# Designing a nanobody against ArsD

The target is ArsD from Spirochaetaceae, annotated as the trans-acting repressor of the arsenical resistance operon; the sequence used may be a single domain of it.

Target sequence: MNAEQVVRIFVPPTGECAGDNTWEKAARGIEERLRRRTGIKVRFETIYLFSPEFFAHPEVAQLIQSGQKPPIIMVNNRIIQAGGKLRERTIREALEG

The site combines a target loop running from Pro12 to Ala18, the stretch from Tyr48 to Ser51, and helical residues including Phe54, Phe55, Ala61, Ile64 and Gln65, with Pro70 nearby. Much of this surface is nonpolar.

The binder is a nanobody of 124 residues, numbered sequentially along the chain and not by an antibody scheme.

Starting design: QVQLQESGGGLVQAGDSLRLSCAASGRTFSLEVMGWFRQAPGKEREFVAGIYVTYNYTHYADFVKGRFTISRDNVKNTVYLQMNSLKPEDTAVYYCAANSVLTGGWRASNFDYWGQGTQVTVSS

Co-folded model of the target and the binder:
Amino acid sequence: MNAEQVVRIFVPPTGECAGDNTWEKAARGIEERLRRRTGIKVRFETIYLFSPEFFAHPEVAQLIQSGQKPPIIMVNNRIIQAGGKLRERTIREALEG
Amino acid sequence: QVQLQESGGGLVQAGDSLRLSCAASGRTFSLEVMGWFRQAPGKEREFVAGIYVTYNYTHYADFVKGRFTISRDNVKNTVYLQMNSLKPEDTAVYYCAANSVLTGGWRASNFDYWGQGTQVTVSS
Repeated sequence: MNAEQVVRIFVPPTGECAGDNTWEKAARGIEERLRRRTGIKVRFETIYLFSPEFFAHPEVAQLIQSGQKPPIIMVNNRIIQAGGKLRERTIREALEG
Repeated sequence: QVQLQESGGGLVQAGDSLRLSCAASGRTFSLEVMGWFRQAPGKEREFVAGIYVTYNYTHYADFVKGRFTISRDNVKNTVYLQMNSLKPEDTAVYYCAANSVLTGGWRASNFDYWGQGTQVTVSS
């Protein structure tokens, strides 16, 4: 059974308006390219720090509390990256195993 | 209840620095977020910089572009805004704000506690 994989990208809080987040735009671009190029069944979620969704992930909250900078990237339930840039290759490799 | 008191405002020339302070008193142990907003005449209050207390996480409005730095003295429950390279467009009343509940956004309507404001005027 090929269950849909989930990529969660935890990004800095928004300022005035949702949707202005440059990280969210970058994540959507990666999602589109991965689906097109690889055929992997994957869904991306962009989660803002300190949103209700963020608090559903205490392991991420603990990293932020310890001083780790965003982004935090989680594939399925495994954190694969903390800090740095969003890179398609890093996410693709984590999805492929 | 929480009371906030700003200080450090004044009249300066473009390029100068100022350091604003915001002292919190009262039931400060419950505060989760503290920060700064500003309001120029005829404009809405806008977010400047903030800190998530428990997470020691700082966030800045895009217009700050590294010129301002927020910091906090945990012992004194005081938040500072170091403002460098000031420009005439930074002229505004600067307000300290705080809340006891975390929110996902930095909108003025999300904050329950406000200081009275301190005027910053930057002449050309």

Every structure and binding outcome here is computed, and none is measured. Each variant is made from, and compared with, the best design so far, called the incumbent.

## The CDR2 face and its CDR3 neighbours

We begin with Y57F. The binder's Tyr57, in CDR2, rests against the target's Pro13, Leu49, Phe50 and Pro70. Is this variant likely to gain or lose affinity?

Result: It is likely to lose affinity. No reliable bound arrangement emerges. Phenylalanine lacks only the hydroxyl, which suggests that this group matters, although the tyrosine's contacts do not show why.

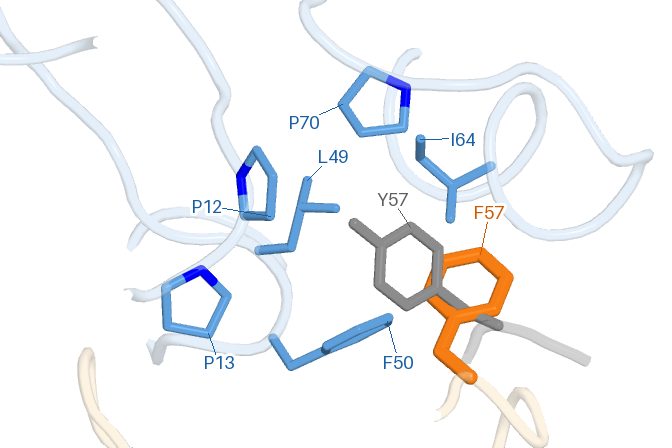
Y57F beside target Pro13, Leu49, Phe50 and Pro70, with the old side chain gray, the new one orange and target residues blue. Only one of the repeated predictions is pictured each time, with dashes for its possible hydrogen bonds; a bond that most other predictions lack is treated as absent in the text.

H59L replaces a CDR2 histidine that touches the target's Pro13. Does predicted binding drop?

Result: No, it climbs, and Leu59 is carried forward. The leucine keeps the Pro13 contact, and a nonpolar side chain plausibly suits proline's hydrocarbon ring better than a polar imidazole does. Elsewhere, the binder's framework Phe47 meets target Glu16, while its Leu102 loses contact with target Phe55.

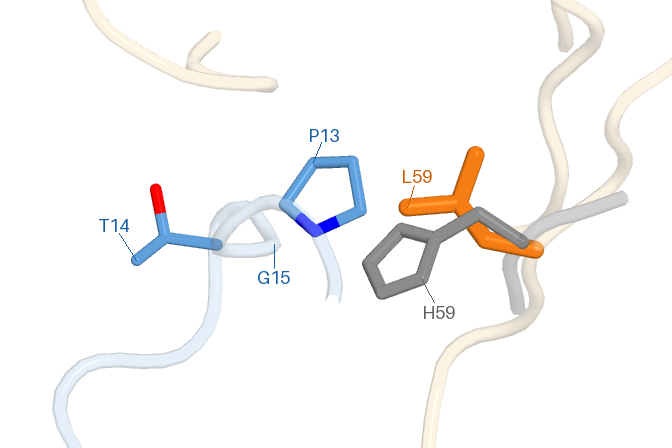
H59L beside target Pro13, Thr14 and Gly15.

Y55L comes paired with R107Y. The binder's Tyr55, in CDR2, lies among target Phe50, Phe54, Phe55, Ala61 and Gln65, while its Arg107, in CDR3, grazes Glu16. Is the variant predicted to bind more tightly than the incumbent?

Result: No; predicted binding is much weaker, with no dependable placement on the target. Leucine may fill the aromatic cluster poorly, and a positive charge near Glu16 is gone too. We cannot divide the blame.

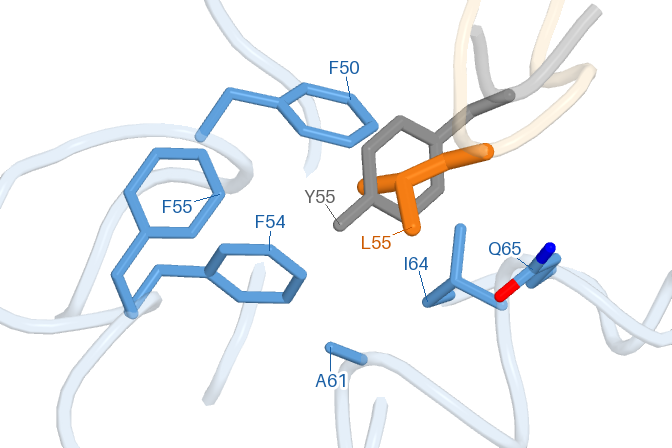
Y55L among target Phe50, Phe54, Phe55, Ala61, Ile64 and Gln65.

Y57K puts lysine where the binder's tyrosine meets target Pro13, Leu49 and Phe50. Does it cost us anything in modelled binding?

Result: Yes, a great deal of predicted binding is lost, and the complex becomes uncertain. A flexible, charged chain is probably a poor replacement for a ring on this nonpolar patch.

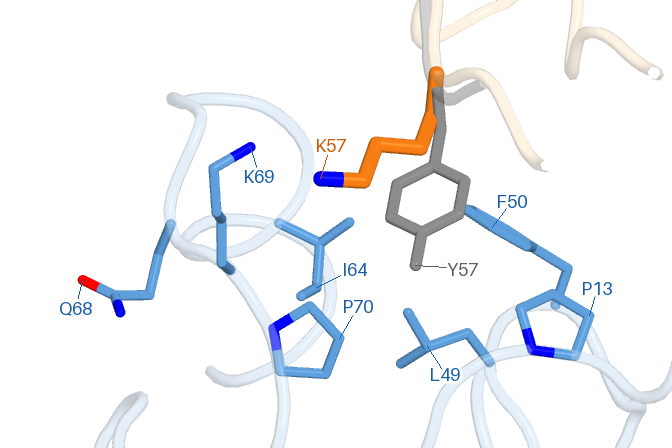
Y57K, laid onto the earlier design's pose, near target Pro13, Leu49, Phe50, Lys69 and Pro70.

Now take Y52F with Y55M. The binder's Tyr52, also in CDR2, touches target Pro13 and Phe50, and its Tyr55 sits in the phenylalanine cluster. True or false: the pair changes predicted binding very little.

Result: False; predicted binding deteriorates sharply, leaving no trustworthy complex. Both replacements are hydrophobic, so hydrophobicity alone seems insufficient, but this variant cannot tell us which position objects.

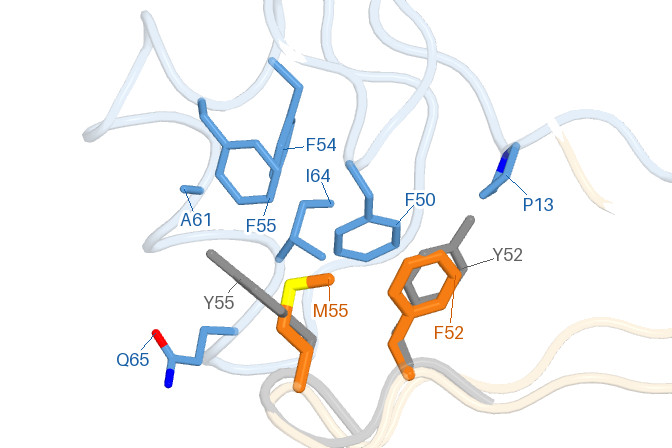
Y55M and Y52F, laid onto the earlier design's pose, with target Pro13, Phe50, Phe54 and Phe55.

Y52V and W106K replace the binder's ring against target Pro13 and Phe50, along with a CDR3 tryptophan whose backbone hydrogen-bonds to the backbone of target Thr14 and Glu16. Is the prediction gain, loss or no change?

Result: A large predicted loss, with no convincing binding mode. Lysine could in principle make the same backbone bonds, but two large rings disappear at once, and either might have supported the fit.

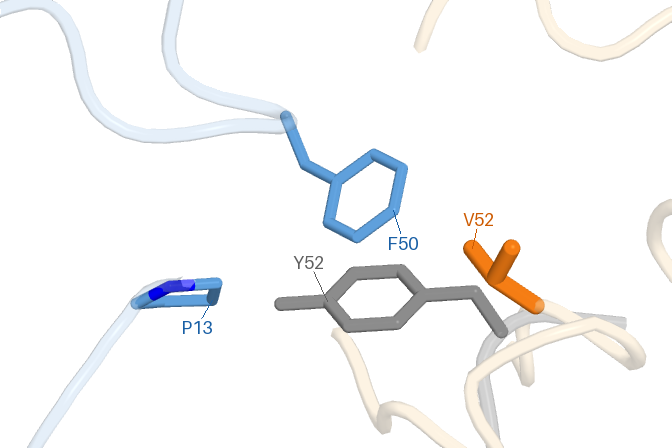
Y52V beside target Pro13 and Phe50.

Y52I alters only the binder's tyrosine against target Pro13 and Phe50. Should we expect affinity to rise or fall?

Result: It is expected to fall, and the binder has no well-defined position. Branched isoleucine probably cannot reproduce the reach and flat face of tyrosine.

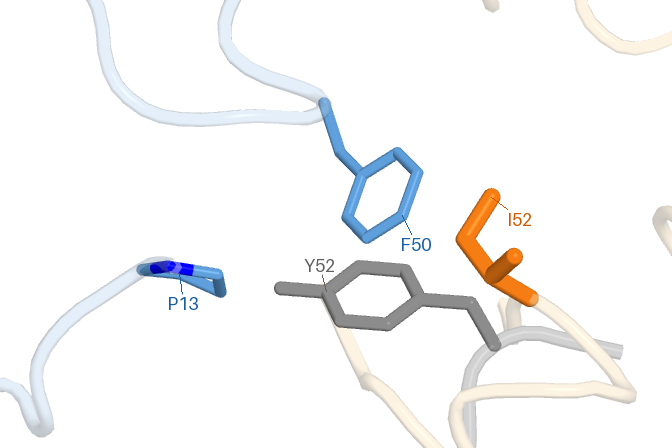
Y52I beside target Pro13 and Phe50.

Y55R exchanges the binder's ring among target Phe50, Phe54, Phe55, Ala61 and Gln65 for arginine. Does computed binding drop?

Result: Yes, the prediction drops steeply, and no credible complex forms. Arginine can stack on aromatic rings, but burying its charge here probably costs more than stacking repays. This time position 55 alone is responsible.

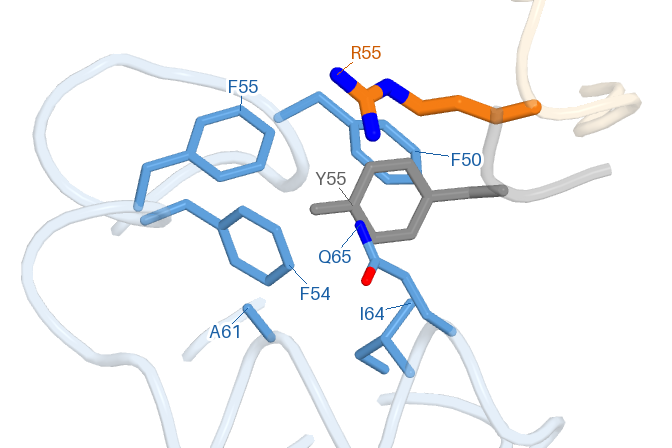
Y55R among target Phe50, Phe54, Phe55, Ala61, Ile64 and Gln65.

Consider Y52M with Y57A. Both of these binder tyrosines touch target Pro13 and Phe50, and Tyr57 also reaches Leu49. Does the variant bind more tightly than the incumbent in the model?

Result: No; modelled binding is weaker and the placement unreliable. Losing both rings presumably leaves Pro13 and Phe50 poorly covered, though the separate effects are unknown.

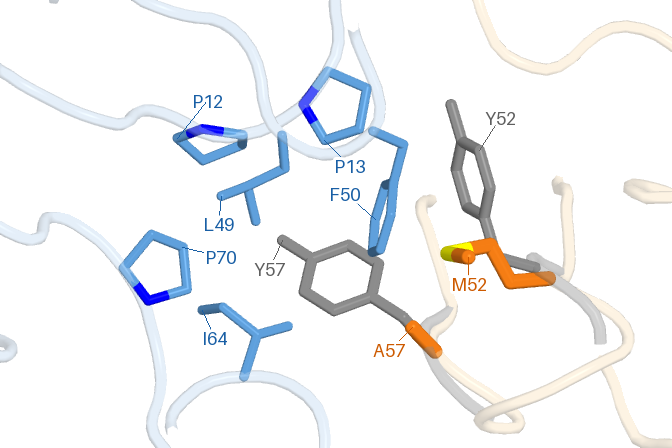
Y57A and Y52M, laid onto the earlier design's pose, with target Pro13, Leu49, Phe50 and Pro70.

Y52Q and Y55N put amides in place of the binder's tyrosines on target Pro13 and Phe50 and in the phenylalanine cluster. Is there a predicted cost?

Result: Yes, the predicted cost is heavy, and the model settles on no arrangement. Amides can hydrogen-bond as tyrosine does, but together they likely offer too little nonpolar surface.

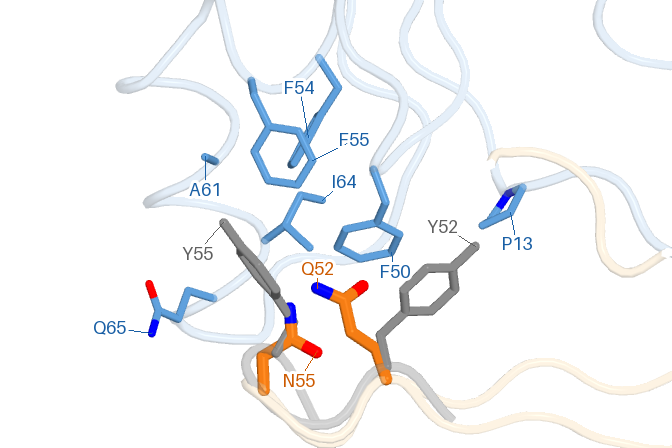
Y55N and Y52Q, laid onto the earlier design's pose, with target Pro13, Phe50, Phe54 and Phe55.

## The loops around target Pro13 and Thr14

N99T and G105Y both lie in CDR3. The binder's Asn99 has no consistent target contact, and its Gly105 only brushes Thr14. True or false: computed binding stays much as it is.

Result: False; computed binding improves, and both substitutions join the incumbent. Tyr105 lies against target Thr14, the binder's Thr103 picks up target Pro52, and Thr99 stays out of steady contact. The new ring is a tempting explanation, but Thr99 could help by shaping the loop, and neither is tested alone.

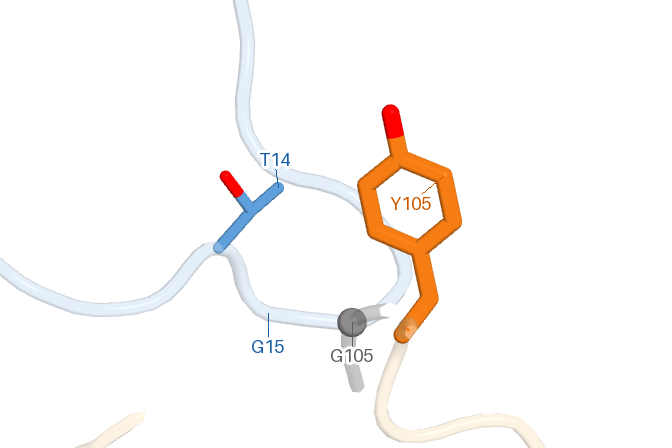
G105Y beside target Thr14 and Gly15.

Y57L places leucine where the binder's tyrosine meets target Pro13, Leu49, Phe50 and Pro70. Do we predict gain, loss or no change?

Result: A large predicted loss, without a reliable complex. Leucine suits Pro13 from position 59, yet here it probably lacks the shape and length to span the patch.

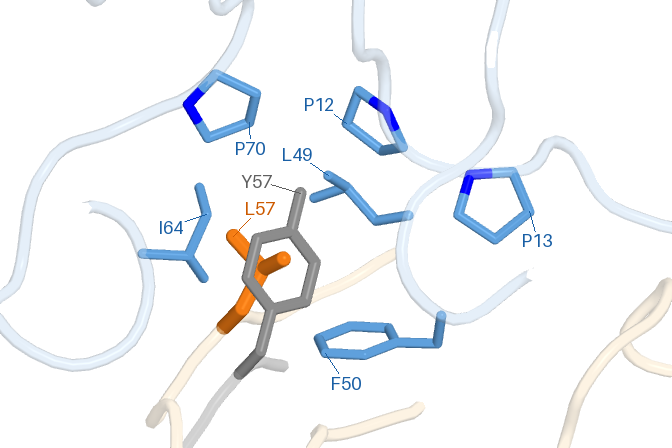
Y57L beside target Pro13, Leu49, Phe50 and Pro70.

W106N replaces the binder's tryptophan, which in this incumbent leans on target Gly15. Is affinity likely to be gained or lost?

Result: It is likely to be lost, by a wide margin, and the binder's placement becomes doubtful. Glycine leaves backbone exposed for a broad ring to cover, which asparagine cannot do. Tryptophan may also brace CDR3, and either reading fits the earlier variant containing W106K.

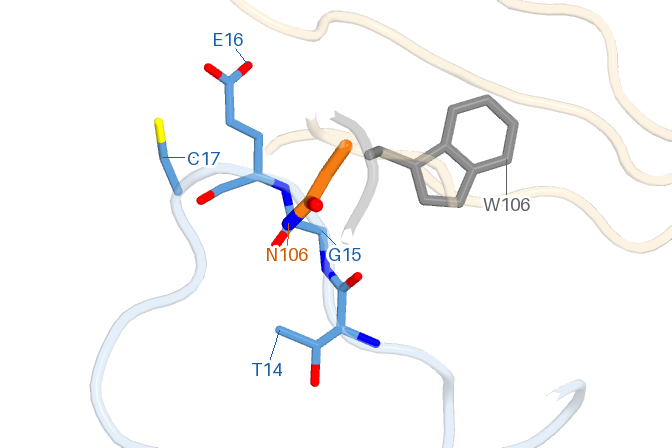
W106N, laid onto the earlier design's pose, along target Thr14, Gly15, Glu16 and Cys17.

## Around target Phe50 and Phe55

Y52W enlarges the binder's ring against target Pro13 and Phe50. Does predicted binding drop?

Result: No, it holds about steady in the prediction, and the incumbent keeps Tyr52. Tryptophan touches the same target residues, while the binder's Thr103 lets go of target Pro52. There seems to be room for a larger ring, but no reward.

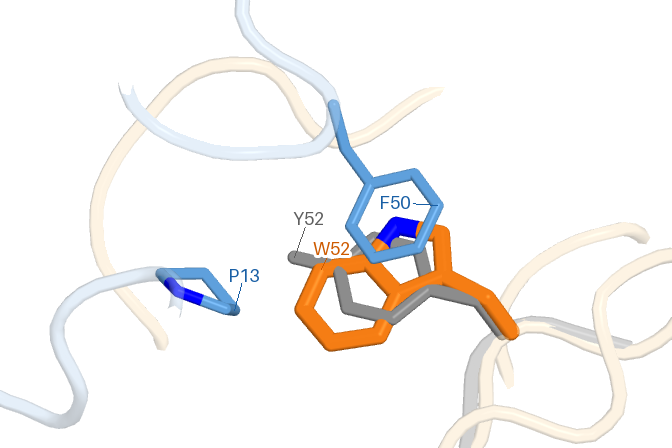
Y52W beside target Pro13 and Phe50.

L102P changes a CDR3 leucine that now makes only a glancing contact with target Phe50. Is the variant modelled to bind more tightly than the incumbent?

Result: Yes, it is predicted to bind more tightly, and becomes the incumbent. Pro102 settles against target Phe55. The binder's Gly104 gains a backbone-to-backbone hydrogen bond with Thr14 and its Tyr105 reaches Tyr48, although its Thr103 loses target Pro52. The new contacts suggest that CDR3 sits better as a whole.

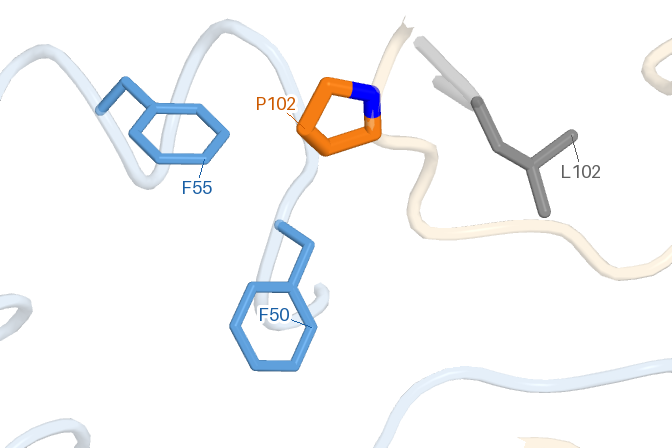
L102P beside target Phe50 and Phe55.

Y57V puts a small, branched side chain in place of the binder's tyrosine on target Pro13, Leu49, Phe50 and Pro70. Does it cost any predicted binding?

Result: Yes, much predicted binding is lost, and no bound position is convincing. Valine is probably too short for the patch, although size cannot be the whole story, since phenylalanine also falls short.

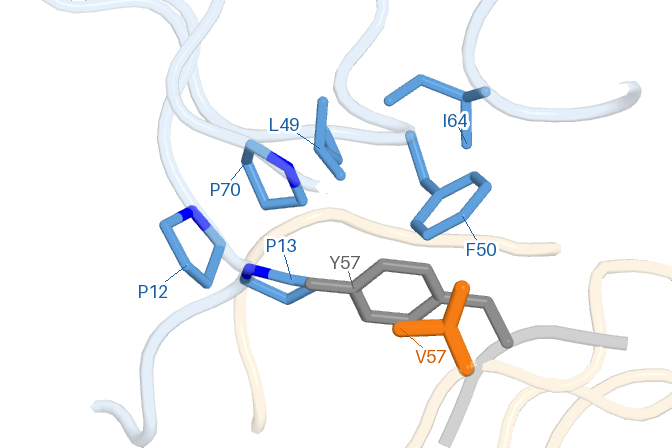
Y57V beside target Pro13, Leu49, Phe50 and Pro70.

P102Y replaces the binder's proline against target Phe55. True or false: predicted binding hardly changes.

Result: False; predicted binding improves, and Tyr102 is kept. It touches both Phe50 and Phe55, plausibly bridging their rings. Proline's rigidity is apparently not required, and close contact with these phenylalanines may be what both substitutions offer.

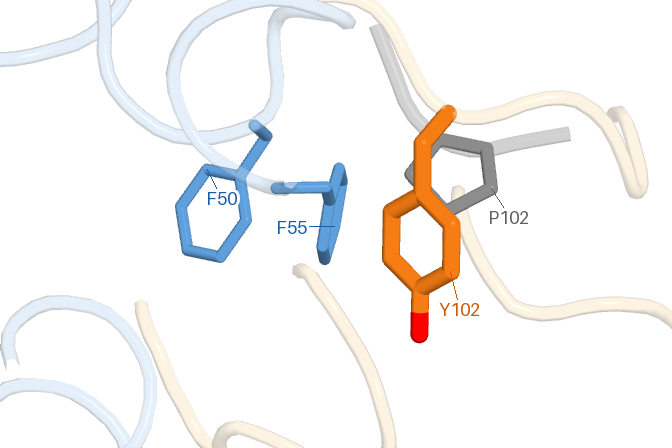
P102Y beside target Phe50 and Phe55.

Y52F, on its own, removes the hydroxyl from the binder's tyrosine against target Pro13 and Phe50. Gain, loss or no change in the prediction?

Result: A large predicted loss, so Tyr52 stays. Phe52 keeps both contacts, and the binder's Gly104 makes a new hydrogen bond from its backbone to Thr14. However, the binder's Leu59 leaves target Pro13, its Tyr102 leaves Phe55, and its Thr103 loses a backbone hydrogen bond with Phe50. Tyrosine and tryptophan are both longer than phenylalanine and can donate a hydrogen bond, so either feature may keep the loops aligned. The contacts do not settle which.

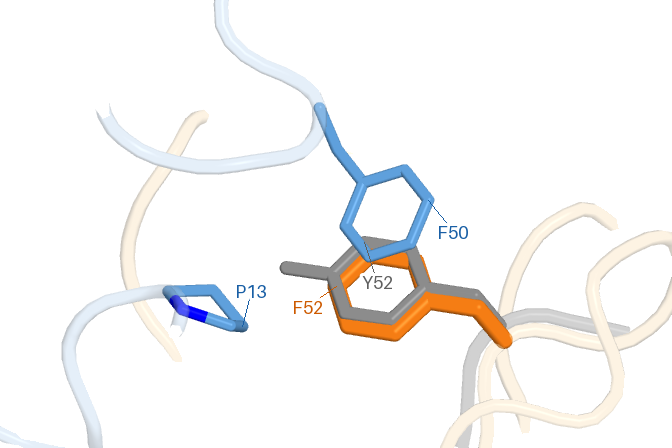
Y52F beside target Pro13 and Phe50.

## The interface as a whole

The best design carries H59L, N99T, L102Y and G105Y. It is predicted to bind far better than the starting design, and its interface is modelled with confidence.

Final design: QVQLQESGGGLVQAGDSLRLSCAASGRTFSLEVMGWFRQAPGKEREFVAGIYVTYNYTLYADFVKGRFTISRDNVKNTVYLQMNSLKPEDTAVYYCAATSVYTGYWRASNFDYWGQGTQVTVSS

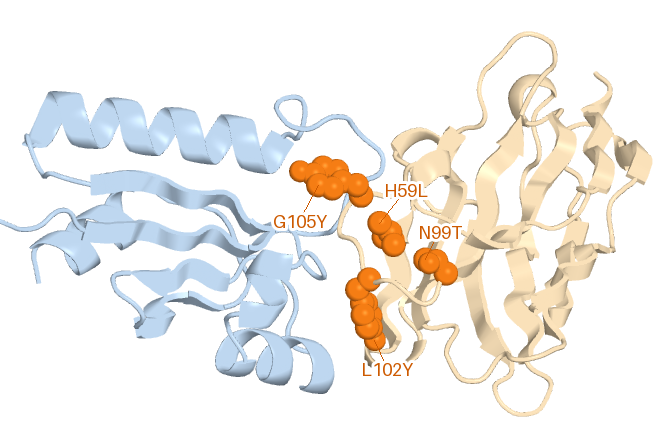
The whole final complex, with the target pale blue, the binder pale orange and side chains that differ from the start as orange spheres.

What does this target want from a binder? The predictions favor a core of CDR2 tyrosines: Tyr52 on target Pro13 and Phe50, Tyr55 among Phe50, Phe54, Phe55, Ile64 and Gln65, and Tyr57 across Pro13, Leu49, Phe50 and Pro70. Of the replacements tried there, only tryptophan at 52 holds level. Beside them, nonpolar leucine is preferred to histidine at binder position 59.

In CDR3, the predictions favor Tyr102 against target Phe50 and Phe55, and the large ring of Trp106. Tyr105, favored together with Thr99, covers target Thr14, Ala18 and Tyr48. The binder's backbone also hydrogen-bonds to the target's, from Thr103 to Phe50 and from Gly104 and Trp106 to Thr14, while its Arg107 bonds to the backbone of Glu16. The binder's framework Asp62 sits near the like charge of Glu16, a possible liability that remains untested.

The predictions argue against putting charged, small polar or aliphatic side chains in place of the CDR2 tyrosines, and against shrinking Trp106. Even phenylalanine, the closest relative of tyrosine, is disfavored at binder positions 52 and 57.